Side-chain replacements in an antibody Fv designed against thioredoxin

The starting design is an antibody Fv modelled against Corynebacterium thioredoxin, with its heavy chain lying across a helix and neighbouring loops and its light chain alongside.

Target sequence: MAESVTVTQDTFRSSVIDAGRPVIVDFWASWCGPCRQMEPVLDSIAEDYDGRVTVAKVNVDEERLLASMYQIMSIPALLVFKDGHKVAELHGKQSRAALAETLDALV

Starting design: VH: QVQLQESGPGLVKPSQTLSLTCSFSGFSASDPDFVVGWIRQPSGKGLEWLAHINWMDRKNYNPSLKSRLTISKDTSKNQVSLKITSVTAADTAVYFCAHFQMFFGSIPYWGQGTLVTVSS VL: DIQMTQSTSSLSASVGDRVTITCRASQSISSYLNWYQQKPGKAVKLLIYYASTLESGVPSRFSGSGSGTDYTLTISSLQQEDFATYFCQQSIISPYTFGQGTKLEIK

Binder residues carry H: (heavy) or L: (light), and target residues have no prefix. Numbering is sequential along each chain and follows no antibody scheme.

CDR-H1 and CDR-H2 face the helix, where H:Asp33 forms a salt bridge with Arg64. In CDR-H3, H:Phe103 and H:Phe104 rest against Trp31, while the backbone hydrogen bonds to Met73. The light chain covers Ser74, Ile75, His91 and Gly92.

All structures and outcomes here are computed predictions, not laboratory measurements. Each variant is made from, and compared with, the best design so far, called the baseline.

Variant 1. H:p.Met102Arg replaces a CDR-H3 methionine that lies against Ala67 and Ser68. The variant comes out ahead in the prediction and becomes the baseline. The arginine hydrogen bonds to Ser68 and contacts Met73, while H:Pro32 and H:Met56 gain helix contacts and H:Phe103 leaves Arg64. A long side chain with a polar tip apparently suits this site enough to offset the like charge of nearby Arg64.

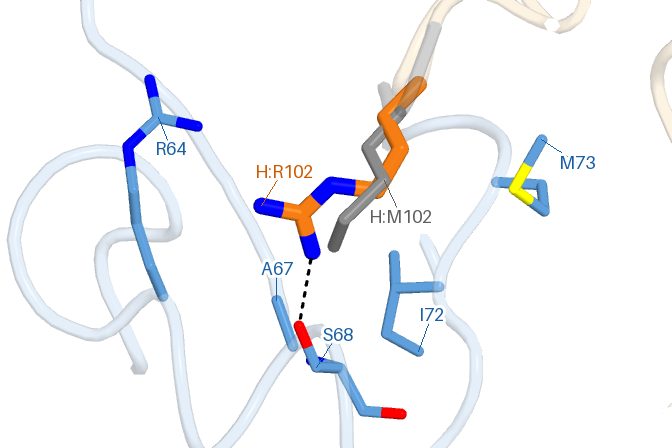
H:p.Met102Arg, with the old side chain in gray, the new in orange, and target residues including Arg64, Ser68 and Met73 in blue. Throughout, dashed lines are the polar contacts of just the one model drawn; the text goes by what most predictions agree on, which may be fewer bonds.

Variant 2. H:p.Arg58His + L:p.Ser30Ala changes a CDR-H2 arginine resting on Met69 and Gln71 and a CDR-L1 serine that grazes Gly92 and Lys93. The modelled interface deteriorates sharply, and the baseline stays. No reliable placement emerges for the Fv. Losing the arginine's reach may matter, but the two effects cannot be separated.

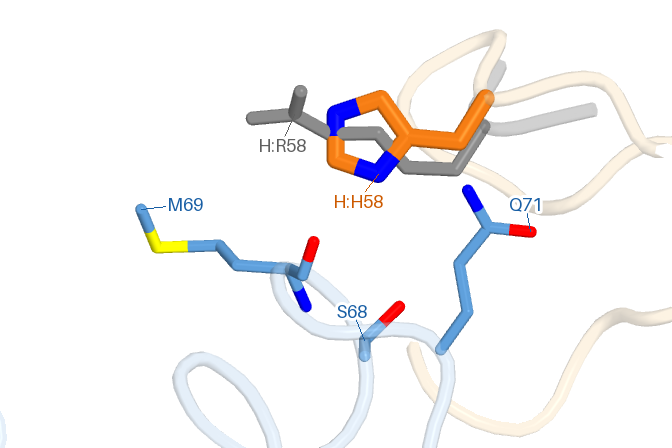
H:p.Arg58His beside Ser68, Met69 and Gln71.

Variant 3. L:p.Ser91Tyr enlarges a CDR-L3 residue in marginal contact with Ser74. It underperforms in silico and is dropped. The tyrosine packs against Ser74, and contacts with Met73 and Gly92 appear elsewhere, but the L:Ile92 backbone loses its hydrogen bond to Ser74. The added bulk probably disturbs the loop's fit.

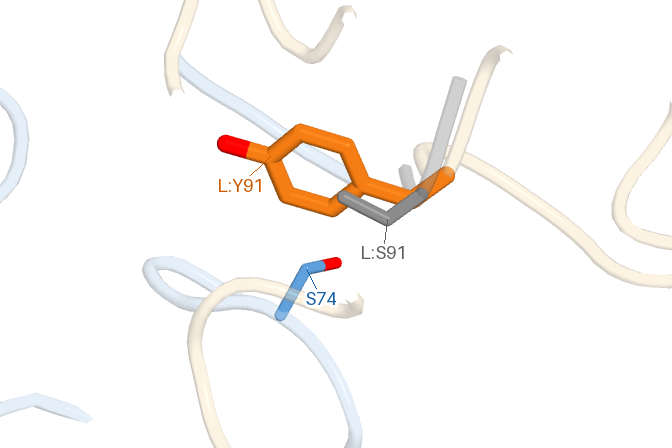
L:p.Ser91Tyr next to Ser74.

Variant 4. H:p.Phe103Leu alters the CDR-H3 residue nestled among Trp31, Val60, Ala67, Ile72 and Ile75, whose backbone pairs with that of Met73. The replacement is predicted to be damaging and is not kept. Leucine retains only Trp31 and Val60, the backbone bond disappears, and H:Arg102 loses its bond to Ser68. Although hydrophobic, leucine seems too small to span this pocket.

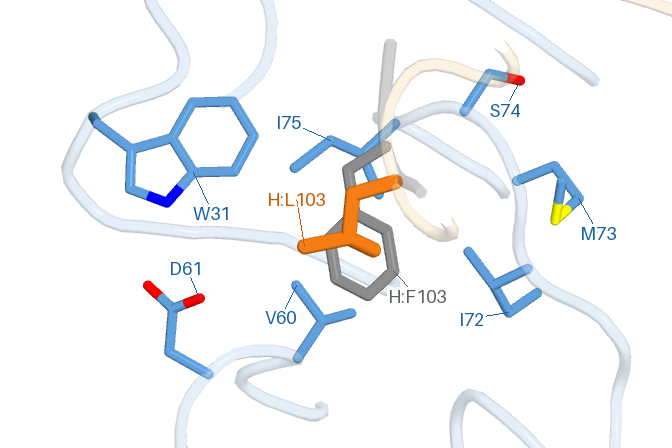
H:p.Phe103Leu among Trp31, Val60, Ile72, Met73 and Ile75.

Variant 5. H:p.Arg58Tyr puts an aromatic ring where arginine lies along Met69 and Gln71. It comes out behind in the prediction, so arginine remains. Tyrosine touches the same residues, and the contacts do not explain the difference.

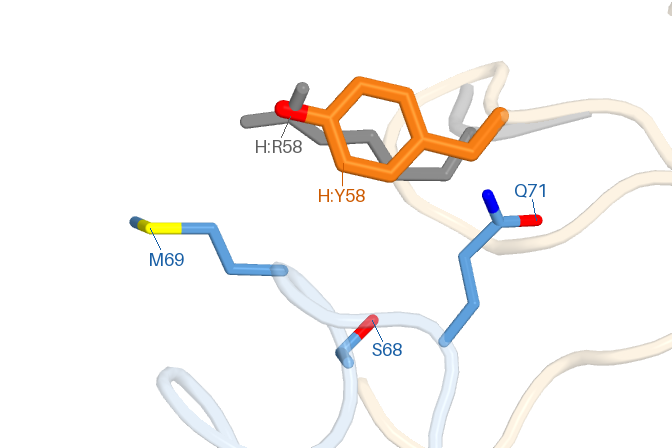
H:p.Arg58Tyr with Ser68, Met69 and Gln71.

Variant 6. H:p.Gly105Leu adds a side chain to a CDR-H3 glycine whose backbone hydrogen bonds to that of Met73. The variant underperforms by a wide margin in silico and is discarded. Its position on the target is uncertain. Glycine permits close approach and unusual backbone angles, either of which this loop may need.

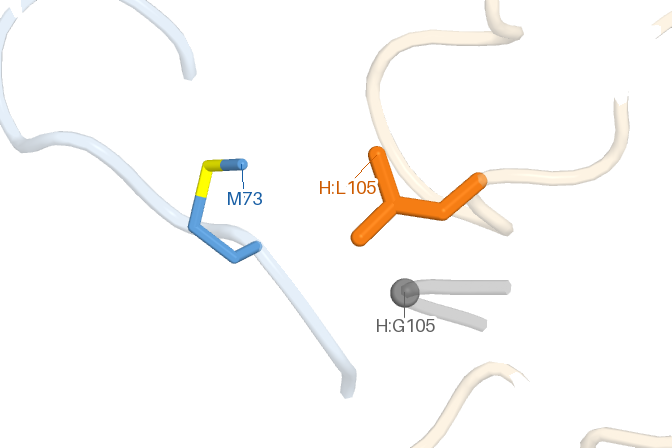
H:p.Gly105Leu near Met73.

Variant 7. L:p.Ser91Glu introduces a negative charge at the serine that brushes Ser74. It is predicted to be severely damaging, and serine stays. No dependable complex is obtained. Since tyrosine also fares worse here, space is probably limited, and burying a carboxylate without a partner could add a further cost.

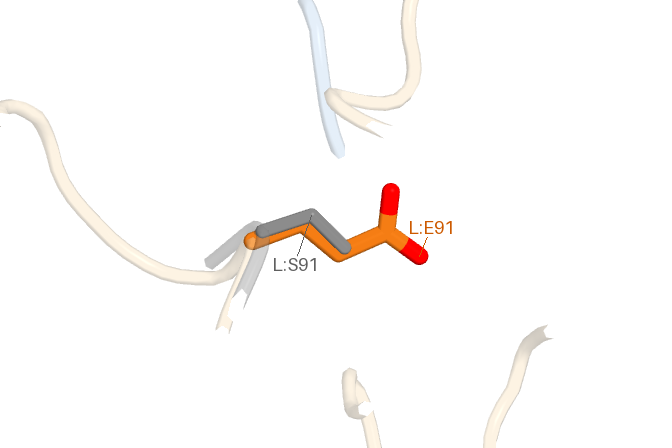
L:p.Ser91Glu laid onto the baseline's pose, with no target residue near enough to draw.

Variant 8. L:p.Tyr32Glu exchanges a CDR-L1 tyrosine that leans on Ser74 and hydrogen bonds to the Ile75 backbone. The modelled interface deteriorates, and the baseline is unchanged. Glutamate only skims those residues, and H:Pro32 loses contact with Arg64. Tyrosine likely suits this loop because it offers both a flat packing surface and a hydroxyl.

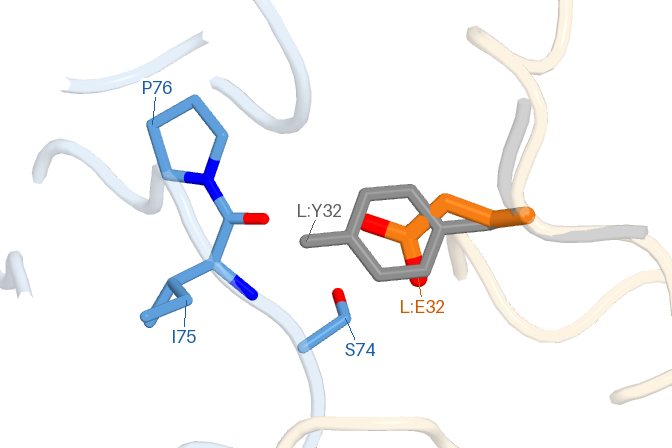
L:p.Tyr32Glu facing Ser74, Ile75 and Pro76.

Variant 9. H:p.Asp33Leu substitutes a nonpolar side chain for the CDR-H1 aspartate paired with Arg64. The variant falls behind in the prediction and is set aside. Leucine finds no lasting contact with the target. H:Arg102 gains packing on Ala67 and Ser68 and is no longer close to the charge of Arg64, but this apparently cannot make up for the salt bridge.

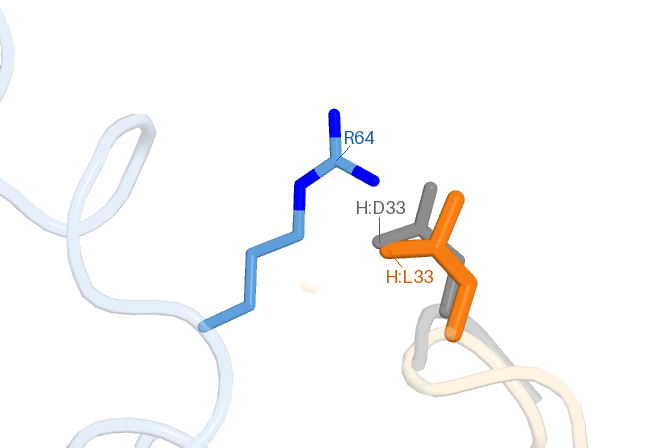
H:p.Asp33Leu beside Arg64.

Variant 10. H:p.Asn60Tyr + H:p.Phe103Trp enlarges both a CDR-H2 asparagine that just reaches Gln71 and the phenylalanine in the Trp31 pocket. The pair comes out far behind in the prediction and is rejected. There is no trustworthy pose to inspect. Tryptophan may overfill the pocket, although the new tyrosine could also be responsible.

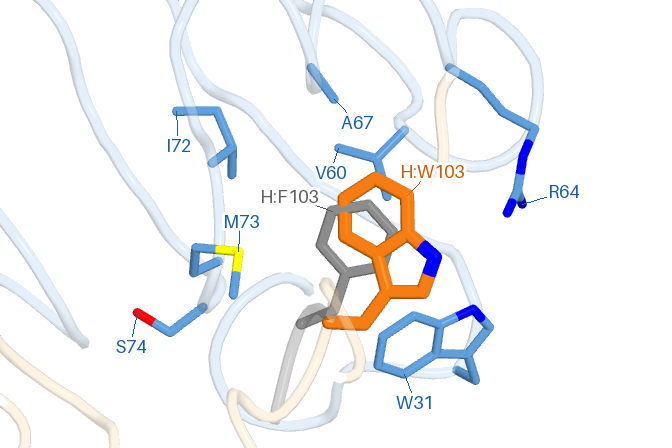
H:p.Phe103Trp among Trp31, Val60, Ala67 and Ile72.

Variant 11. H:p.Pro32Ala + H:p.Asn54Ser shrinks a CDR-H1 proline touching Arg64 and a CDR-H2 asparagine that hydrogen bonds to the Ser68 backbone. The combination is predicted to be highly damaging, and neither replacement is kept. The Fv cannot be placed with confidence. A looser CDR-H1, a shorter reach from CDR-H2, or both could be the cause.

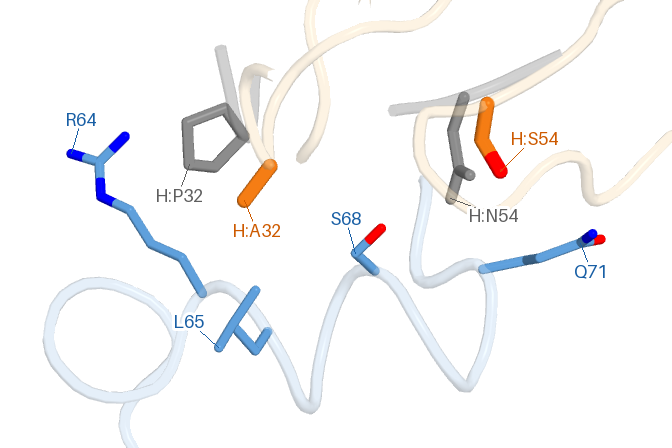
H:p.Pro32Ala + H:p.Asn54Ser with Arg64, Leu65, Ser68 and Gln71.

Variant 12. H:p.Asn54Tyr + H:p.Gln101Lys changes the same asparagine at Ser68 and a CDR-H3 glutamine at the fringe of Met73. The modelled interface improves, and both replacements enter the baseline. The tyrosine packs against Gln71 and Met73 and hydrogen bonds to the Gln71 backbone, while the lysine remains peripheral. Elsewhere, H:Phe100 meets Met73, L:Ile92 meets Gly92, and the L:Ser91 backbone bonds to Ser74. H:Met56 leaves Ser68 and Met69, and H:Lys59 loses a backbone bond to Gln71. The contacts suggest a role for the ring, but the gain belongs to the pair.

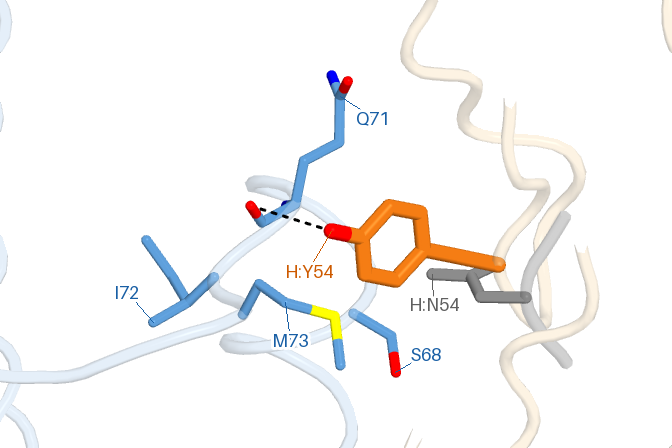
H:p.Asn54Tyr beside Ser68, Gln71, Ile72 and Met73.

Variant 13. H:p.Tyr54His + L:p.Tyr96Trp replaces that tyrosine on Gln71 and Met73, together with a CDR-L3 tyrosine also touching Met73. The variant underperforms greatly in silico, so both tyrosines stay. The new rings keep their packing partners, but histidine lacks the bond to Gln71, and H:Arg102 trades its Ser68 hydrogen bond for packing. CDR-H3 gains backbone bonds to Met73, however, so the contacts only partly explain so large a decline.

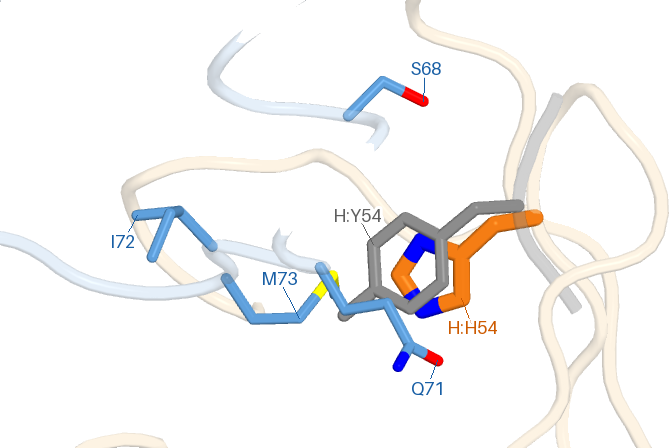
H:p.Tyr54His with Ser68, Gln71, Ile72 and Met73.

Variant 14. H:p.Trp55Val trims a CDR-H2 tryptophan resting on Leu65. The replacement is predicted to be advantageous and is carried forward. Valine scarcely reaches Leu65 and Ser68, yet the H:Lys59 backbone regains its hydrogen bond to Gln71. Removing the bulky ring may let the rest of the loop settle against the target.

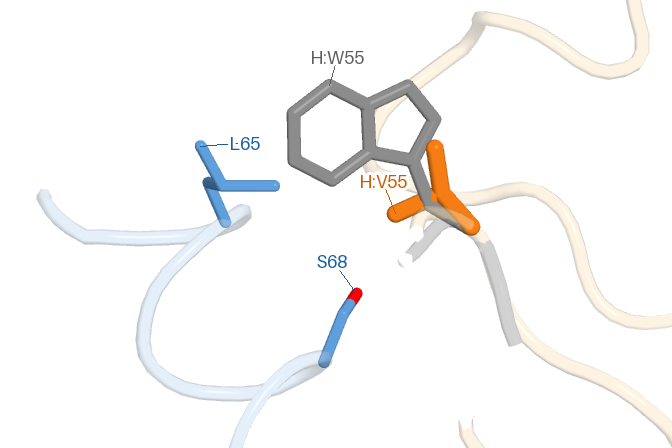
H:p.Trp55Val near Leu65 and Ser68.

Variant 15. H:p.Tyr54Thr shortens the side chain that now covers Ser68, Gln71 and Met73 and bonds to the Gln71 backbone. It comes out behind in the prediction, and tyrosine is retained. Threonine makes only glancing contact with Ser68 and Gln71. H:His52 gains a hydrogen bond to Gln71, while H:Pro32 leaves Arg64. A hydroxyl seems insufficient without the ring's reach and surface.

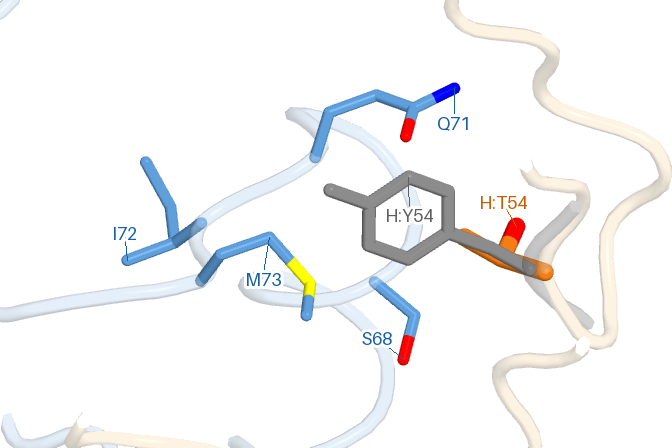
H:p.Tyr54Thr facing Ser68, Gln71, Ile72 and Met73.

Variant 16. H:p.Phe103Tyr + L:p.Ile92Tyr alters the pocket phenylalanine, now paired backbone to backbone with Ile75, and a CDR-L3 isoleucine lying on His91 and Gly92. The modelled interface deteriorates, and the baseline stands. H:Tyr103 keeps the pocket contacts but loses the backbone bond. L:Tyr92 gives up His91 while forming hydrogen bonds with Ser74 and Lys93. A hydroxyl may be costly in the nonpolar pocket, though either replacement could account for the result.

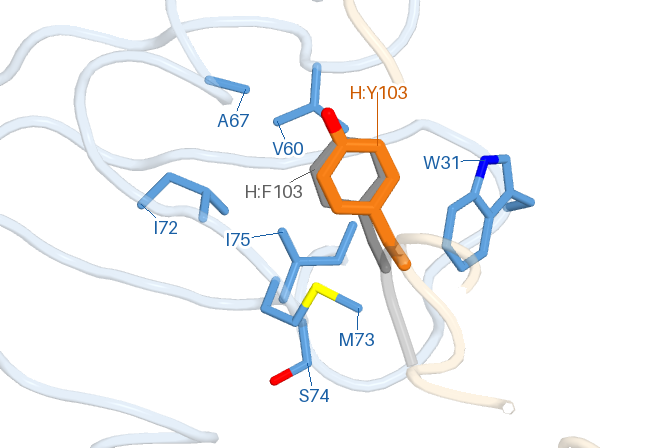
H:p.Phe103Tyr among Trp31, Val60, Ala67, Ile72 and Ile75.

The best design overall is variant 14, which carries H:p.Asn54Tyr + H:p.Trp55Val + H:p.Gln101Lys + H:p.Met102Arg. It comes out far ahead of the starting design in the prediction, with a confidently modelled interface.

Final design: VH: QVQLQESGPGLVKPSQTLSLTCSFSGFSASDPDFVVGWIRQPSGKGLEWLAHIYVMDRKNYNPSLKSRLTISKDTSKNQVSLKITSVTAADTAVYFCAHFKRFFGSIPYWGQGTLVTVSS VL: DIQMTQSTSSLSASVGDRVTITCRASQSISSYLNWYQQKPGKAVKLLIYYASTLESGVPSRFSGSGSGTDYTLTISSLQQEDFATYFCQQSIISPYTFGQGTKLEIK

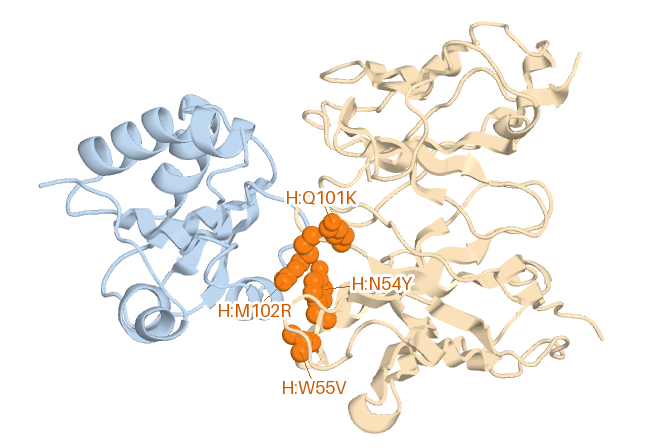
The whole final complex, with the target in pale blue, the binder in pale orange, and side chains that differ from the start as orange spheres.

For this target, the predictions favor a binder that fills the hydrophobic pocket beside Trp31 and hydrogen bonds to the exposed backbone from Gln71 to Ile75. H:Phe103 is the preferred pocket residue, while H:Tyr54 and L:Tyr32 each combine ring packing with a bond to that backbone. Along the helix, the predictions favor acidic H:Asp33 opposite Arg64 and the long, polar side chains of H:Arg102 and H:Arg58 at Ser68 and Met69.

Smaller residues are favored at H:Val55, H:Gly105 and L:Ser91, probably because they let the loops sit close. The predictions argue against adding bulk at these positions, placing glutamate at L:32 or L:91, removing the salt bridge, or shrinking the rings at H:54 and H:103. Larger or more polar rings at H:103 also look unpromising, although that evidence comes only from paired replacements.